Side-chain replacements in a minibinder against PhnB

The target was the PhnB protein from Algoriphagus.

Target sequence: MKIFPYLNFDGQAEEAFIFYQSIFGGEFEGGINYFKDIQGMEIPEDEQGRVMHVSLRINPHYKIMASDNMPSLGHKLIVGNNNYVSIDADTKEQGQEFFERLSADGVVEMEYQKTFWGAYFASFKDRFGVAWMINYDLKEGES

Starting binder sequence: SMSFQEFLRRFARLVKMLKEARERGDARLFEEAKRERARLARDGRSVSERHQDAVPAALRLLQQLVNLFEEEQRQ

Folding the sequences together gives this model.
């Protein structure tokens, strides 16, 4: 069994996933599949850049995926406050880097800092409205 | 086996059918589109591994269109 985040955007999927690739690394499995490149699709001028599907393969075990809605097909996006993508950082420094880059131009809820429960932790929305948590569990003897 | 490009051409045709059925209130065209969607889902299983995630993503979009049509009929 595998579980992967699948995100929805209102036209920002390409920009968001290029941004995530610049931070996490990885490759777009199967490339970025745009609606406009599908032979026989009639795409309104203001929807030309919208993504049908993108998969960012970060490593053999993890990927994140997304699509854009298509307003011309009657799709509507409702952004809630009830879902987060949680990052378990490999090092304290990686967690700091991810926080700084992902949270840029976003809305910070909790700054990346040491907590009373023995971890460095942050929570925030990025510039695309995606909610993230970053956690780094302190190792024994680590401050 | 079906190429991803052929899958996408059939997907595009289904989108057009569902839009037309919705615009005209054409229940027969709508049921035909649902049957073709089922065939595309079965045939899409043979699409290459590198596109495996794109196939269900496209099929989900078709399902969303079906749901919108059915919701509008209830109103």
């Amino acid at each position: 069994m595998k579980i992967f985040p699948y995100l929805n955007f209102d036209g920002q999927a390409e920009e968001a996933f290029i941004f995530y690739q610049s931070i996490f690394g990885g490759e777009f499995e199967g490339g970025i599949n745009y609606f406009k490149d599908i032979q026989g699709m009639e795409i309104p001028e203001d929807e030309q850049g919208r993504v049908m599907h993108v998969s960012l393969r970060i490593n053999p075990h993890y990927k994140i995926m997304a699509s854009d809605n298509m307003p011309s097909l009657g799709h509507k996006l409702i952004v809630g406050n009830n879902n987060y993508v949680s990052i378990d950082a490999d090092t304290k420094e990686q967690g700091q880097e991810f926080f700084e880059r992902l949270s840029a131009d976003g809305v910070v809820e909790m700054e990346y800092q040491k907590t009373f429960w023995g971890a460095y932790f942050a929570s925030f929305k990025d510039r695309f409205g995606v909610a993230w948590m970053i956690n780094y569990d302190l190792k024994e003897g680590e401050s | 086996s079906m190429s991803f490009q052929e899958f996408l051409r059939r997907f595009a045709r289904l989108v057009k059918m569902l839009k037309e059925a919705r615009e005209r209130g054409d229940a027969r065209l709508f049921e035909e589109a649902k049957r073709e969607r089922a065939r595309l889902a079965r045939d899409g299983r043979s699409v290459s591994e590198r596109h495996q995630d794109a196939v269900p993503a496209a099929l989900r979009l078709l399902q969303q269109l079906v749901n919108l049509f059915e919701e509008e009929q209830r109103q």

All structures and binding effects described here are model predictions, not experimental findings.

The first candidate combined F4->Y and G44->A, and it was predicted to bind more tightly than the starting binder. In the binder's first helix, F4 had rested against target N33, and tyrosine added a hydroxyl group and formed a hydrogen bond with that residue. Position 44, in the second helix, had no lasting target contact in either form, although alanine generally suits a helix better than glycine. Either replacement could have helped, and both entered the parent sequence, the best design so far.

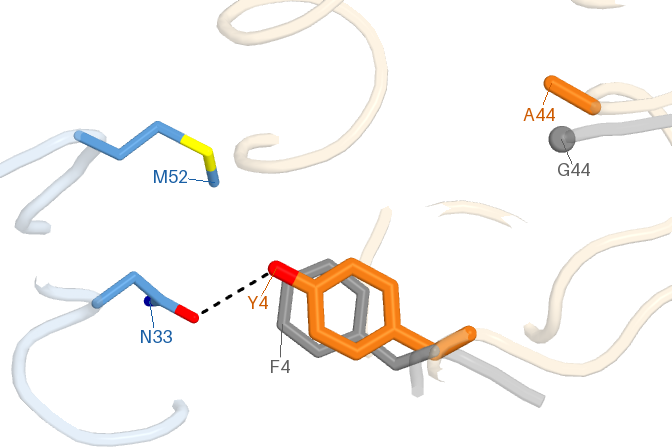
The F4->Y and G44->A candidate near target N33 and M52, with the old side chain in gray, the new one in orange and target residues in blue. Each close-up shows one of several predicted models, with close polar atoms joined by dashes; the text goes by what most predictions agree on, which may be fewer bonds.

With A12->E, predicted affinity was lower. This first-helix alanine lay against G40 and M41 of a target loop. Glutamate also reached target I38, but binder F11 lost its contact with M41. A longer, charged side chain probably fitted poorly against this largely nonpolar loop, and the parent sequence was kept.

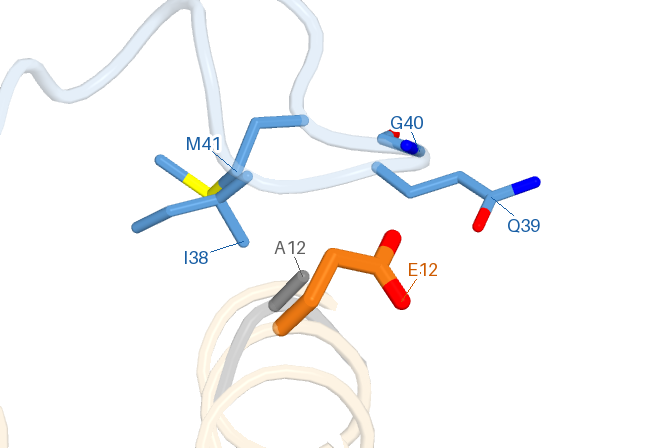
A12->E with target I38, Q39, G40 and M41.

The next candidate carried A12->L, K16->I, A54->S and L61->I, and the predicted effect was negative. Like glutamate, L12 reached target I38, and this time both F11 and V15 of the binder lost target M41. I16 gave up a faint contact with target E42. In the third helix, S54 still touched target H53, while I61 and binder Q64 gained contacts with target H75. Crowding at position 12 would fit both this result and the previous one, but no single replacement could be blamed. None was retained.

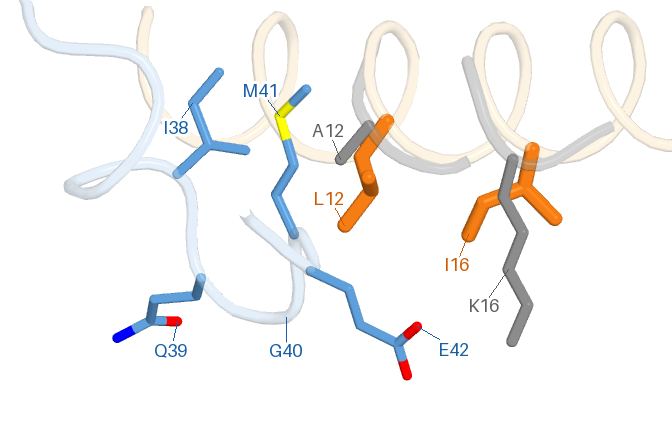
A12->L and K16->I with target residues I38 through E42.

F11->H was predicted to bind much more weakly. From the first helix, F11 had nestled among target I38, M41 and M52. The histidine variant could not be placed reliably on the target, so its contacts were unknown. A smaller, polar ring was presumably a poor partner for these hydrophobic side chains, and F11 stayed.

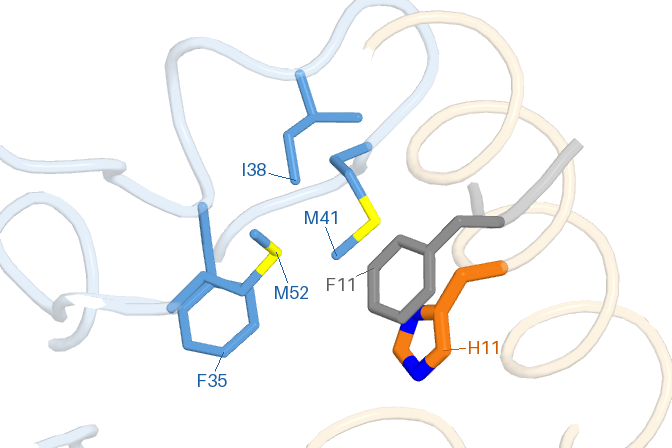
F11->H laid onto the parent's pose, with target F35, I38, M41 and M52.

For V15->A, predicted affinity was essentially unchanged. One turn beyond F11, valine had touched target M41 and L73, whereas alanine reached only L73. Elsewhere, binder F11 and A57 gained contacts with target F35 and Y6, respectively, binder K16 formed a salt bridge with target E42, and binder D53 lost a hydrogen bond to target S55. These shifts may have offset one another. The parent sequence kept valine.

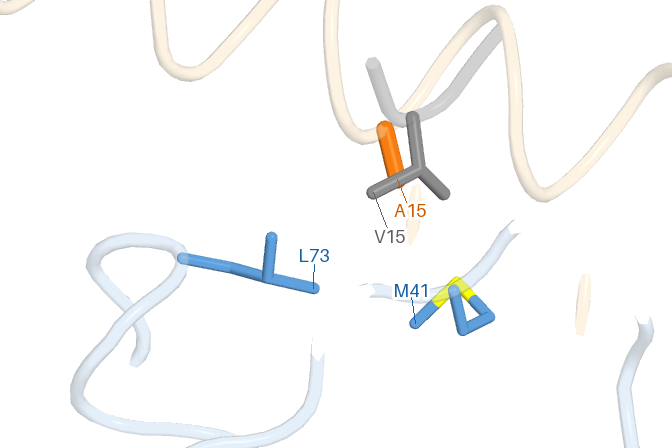
V15->A with target M41 and L73.

A58->S had a strongly negative predicted effect and was discarded. The methyl group of this third-helix alanine sat against target M52, which serine only grazed. Binder D53 again lost its bond to target S55, but that had been tolerated in the previous candidate. The likelier cause was a hydroxyl group in a snug, nonpolar spot, where it would shed water without gaining a hydrogen-bond partner.

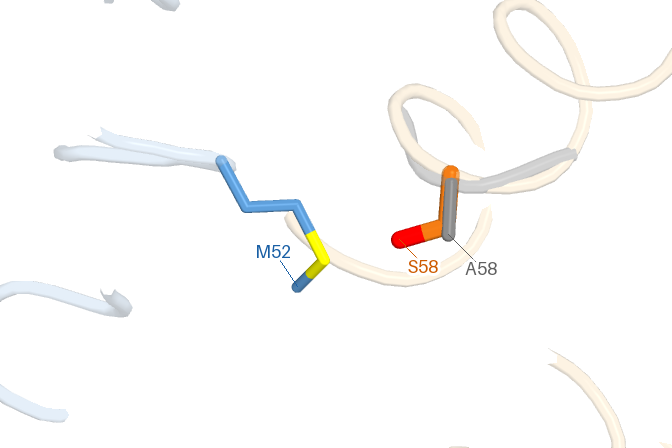
A58->S with target M52.

The D53->N candidate was predicted to bind more weakly. In the binder's third helix, D53 lay against target H53 and M65, hydrogen-bonded to S55 and formed a salt bridge with K63, although it also sat near the negative charge of E29. Asparagine kept the packing and removed that repulsion, but it lost the S55 bond and offered K63 only a neutral hydrogen bond. The salt bridge seemed to be worth more than the repulsion cost, and D53 remained.

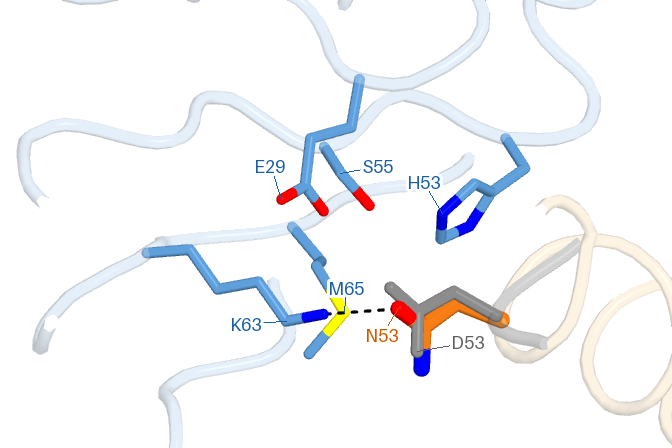
D53->N with target E29, H53, S55, K63 and M65.

With L61->F, predicted affinity was higher. In the parent sequence, this third-helix leucine packed only against target F35. Phenylalanine kept that contact and extended to target M70, L73 and H75, while binder F11 also came to rest against F35. The broad aromatic ring apparently filled a mostly hydrophobic hollow that leucine had left partly empty. F61 joined the parent sequence.

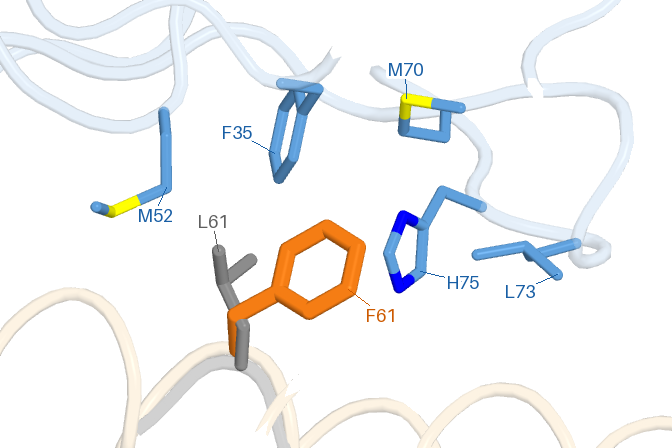
L61->F with target F35, M52, M70, L73 and H75.

K19->Y, A58->L, R60->W and F61->M were tried together, and predicted affinity was far lower. Previously, binder K19 had lain along target L73, A58 had met M52, R60 had brushed Y6 and S67, and F61 had filled its hollow. No dependable pose emerged for the variant. Added bulk at 58 or 60 and loss of the ring at 61 were plausible causes, but they could not be separated. All four were dropped.

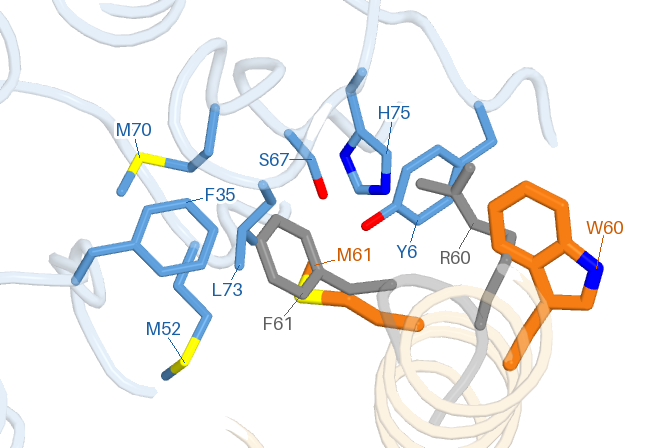
F61->M and R60->W with target Y6, F35, M52, S67, M70, L73 and H75.

The pair R22->K and D53->K was predicted to bind far more weakly. In the first helix, R22 had hydrogen-bonded to the backbone of target L73, while lysine made only glancing contact there. Binder K53 lost target M65 and put a positive charge beside target K63, turning an attraction into a repulsion. That reversal probably mattered, given the asparagine result, though K22 may have contributed. A salt bridge appeared between binder K16 and target E42, but the candidate was set aside.

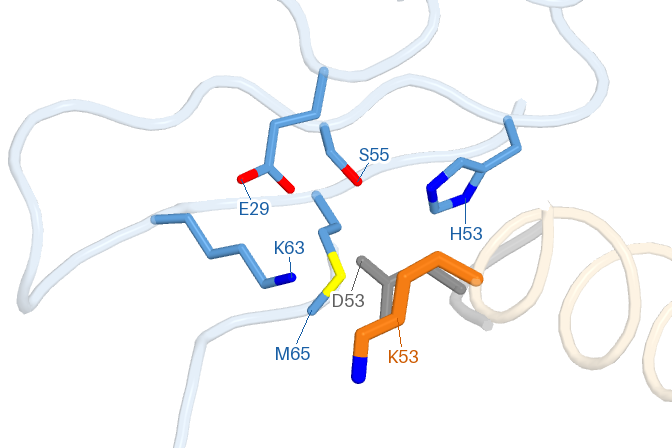
D53->K with target E29, H53, S55, K63 and M65.

Next came G25->A, A27->E, Q52->S and L68->I, whose joint predicted effect was positive. Binder positions 25, 27 and 52, in a loop, the second helix and the third helix, had no persistent target contact before or after. Late in the third helix, L68 had touched target G74, and isoleucine added H75, while binder R22 lost its hydrogen bond to the target backbone. The differently branched side chain may have fitted this loop better, but the other replacements could have acted through the binder's own fold. All four were carried forward.

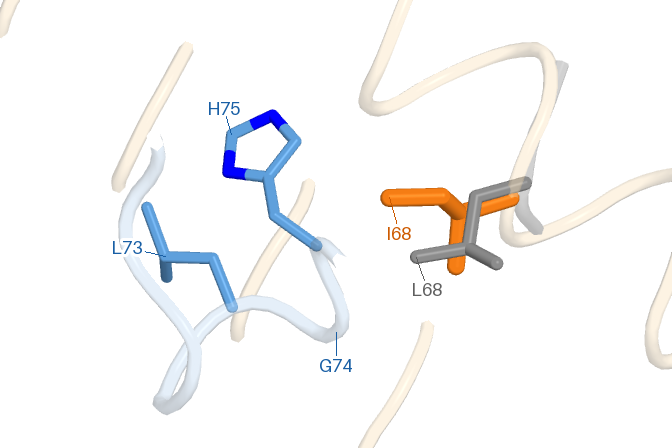
L68->I with target L73, G74 and H75.

Predicted affinity was lower after F61->I. Isoleucine kept target F35 but lost M70, L73 and H75, and binder F11 no longer touched F35. This undid the contacts gained when leucine became phenylalanine, suggesting that the site rewarded the reach of a ring as well as hydrophobicity. F61 was kept.

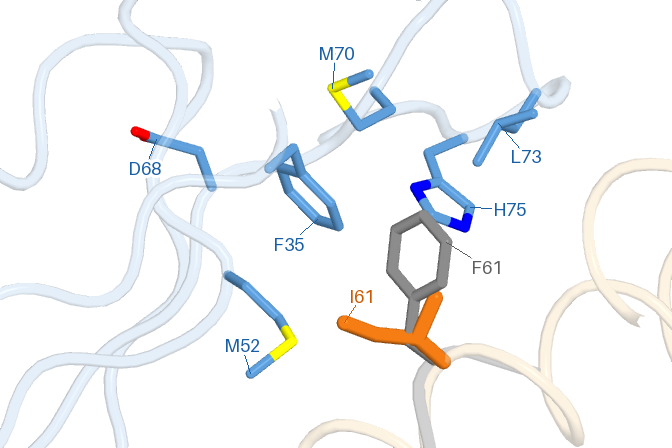
F61->I with target F35, M52, D68, M70, L73 and H75.

A candidate with L8->F, A12->G, F61->Y and L65->F was predicted to bind much more weakly and was not adopted. In the first helix, F8 added target M52 to leucine's contact with I38, while G12 only skimmed the loop on which alanine had rested. Y61 and F65 kept their predecessors' target partners. Binder F11 lost target F35, and binder R22 gained a hydrogen bond to the backbone of target S72. Glycine may have loosened the helix, or the tyrosine hydroxyl may have suited the hollow poorly, but the contacts did not single out a cause.

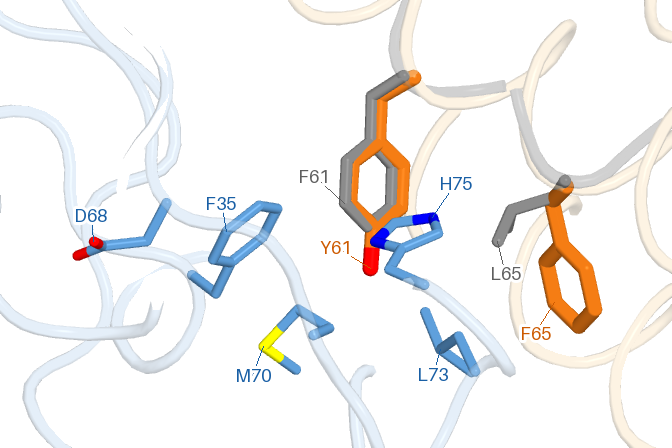
F61->Y and L65->F with target F35, D68, M70, L73 and H75.

For Y4->R with R22->E, the predicted effect was strongly negative. By now, binder Y4 only brushed target N33 and M52, and arginine restored a hydrogen bond to N33. E22 lost arginine's light contacts with target S72, L73 and G74, and binder F11 again lost target F35. Such modest changes did not readily explain the size of the effect, but a new hydrogen bond was evidently no guarantee of improvement. The parent sequence stood.

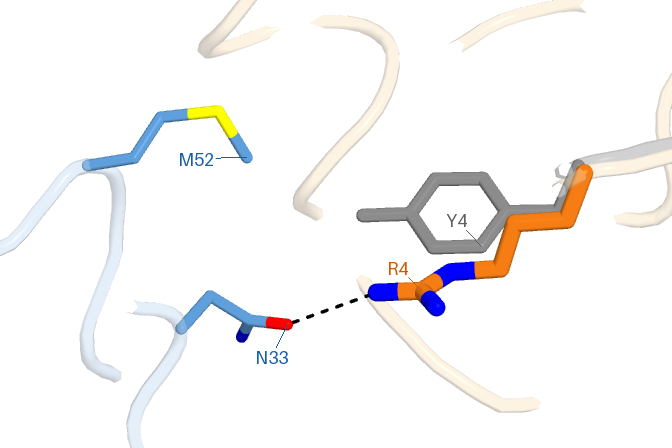
Y4->R with target N33 and M52.

L8->V together with R22->T also gave much lower predicted affinity. The shorter V8 scarcely reached target I38, and T22 had no regular target contact. Binder F11 lost target F35, although binder L65 gained target H75. Valine and threonine both branch close to the backbone and favor helices less than the residues they replaced, so poorer packing and a less stable first helix were both possible. Neither replacement was kept.

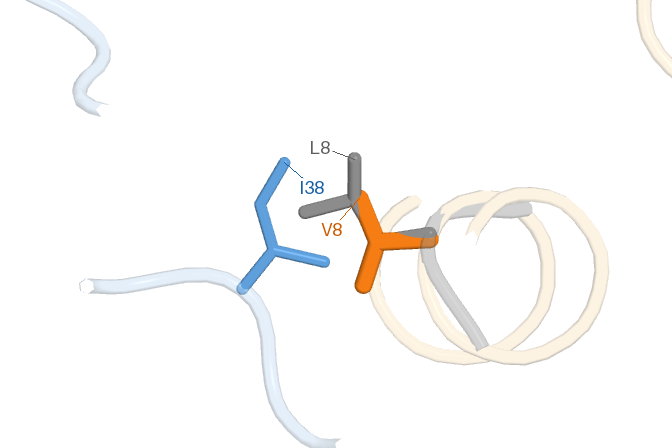
L8->V with target I38.

S48->D left predicted affinity about the same. This binder loop position had no sustained target contact as either residue, which probably explained its tolerance of a charge. Binder A57 gained target Y6 and binder L65 gained target H75, without evident benefit. The parent sequence retained serine.

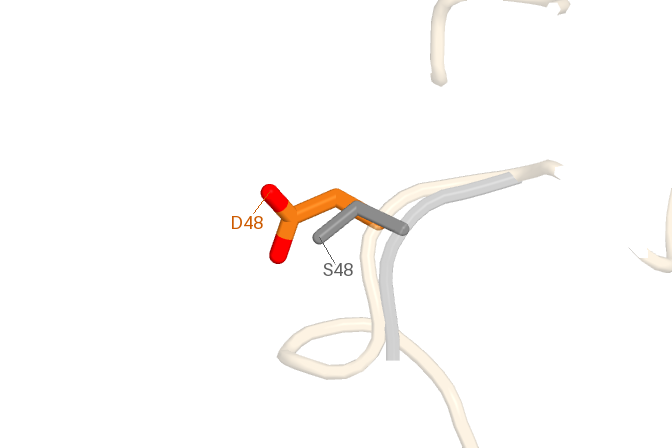
S48->D, with no target residue close enough to be drawn.

With D53->H, the predicted effect was negative. The binder's new histidine still lay against target H53 and M65, but a hydrogen bond took the place of the salt bridge to target K63. As with asparagine, preserved packing apparently could not make up for the missing negative charge, so D53 stayed.

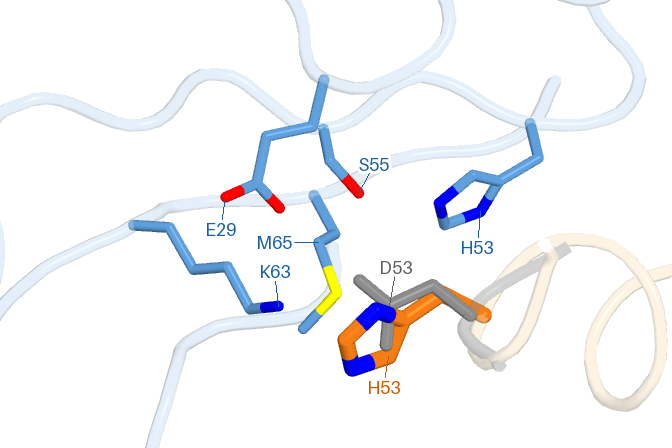
D53->H with target E29, H53, S55, K63 and M65.

The best design overall carried F4->Y, G25->A, A27->E, G44->A, Q52->S, L61->F and L68->I. It was predicted to bind far more tightly than the starting binder, and its interface was modelled with confidence.

Final binder sequence: SMSYQEFLRRFARLVKMLKEARERADERLFEEAKRERARLARDARSVSERHSDAVPAALRFLQQLVNIFEEEQRQ

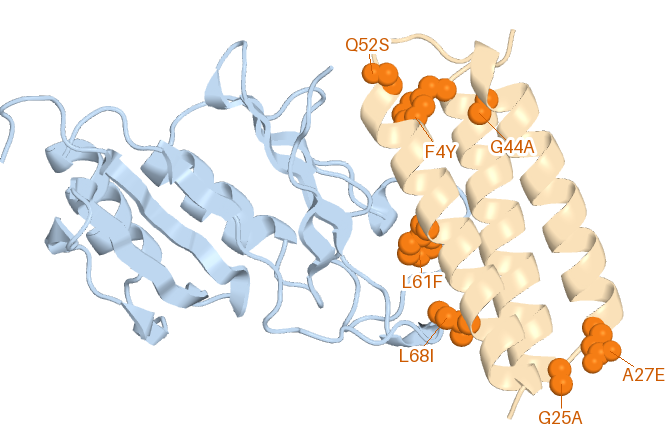
The final complex, with the target in pale blue, the binder in pale orange and side chains that differ from the start as orange spheres.

For this target, the predictions favored a largely hydrophobic face built from the binder's first and third helices. Phenylalanine suited binder position 11, against target F35, I38, M41 and M52, and position 61, against target F35, M70, L73 and H75. Alanine suited the close approaches of binder position 12 to target G40 and M41 and of position 58 to target M52. The clearest charge preference was for aspartate at binder position 53, opposite target K63. Binder L8, V15, K19, A57, Q64, L65 and I68 completed the interface, with position 15 tolerating alanine.

The predictions argued against polar replacements at binder positions 11 and 58, longer side chains at 12, smaller aliphatic ones at 61, and loss of the negative charge at 53. They also favored leaving L8 and R22 alone, though more tentatively, because those positions were only ever changed alongside others.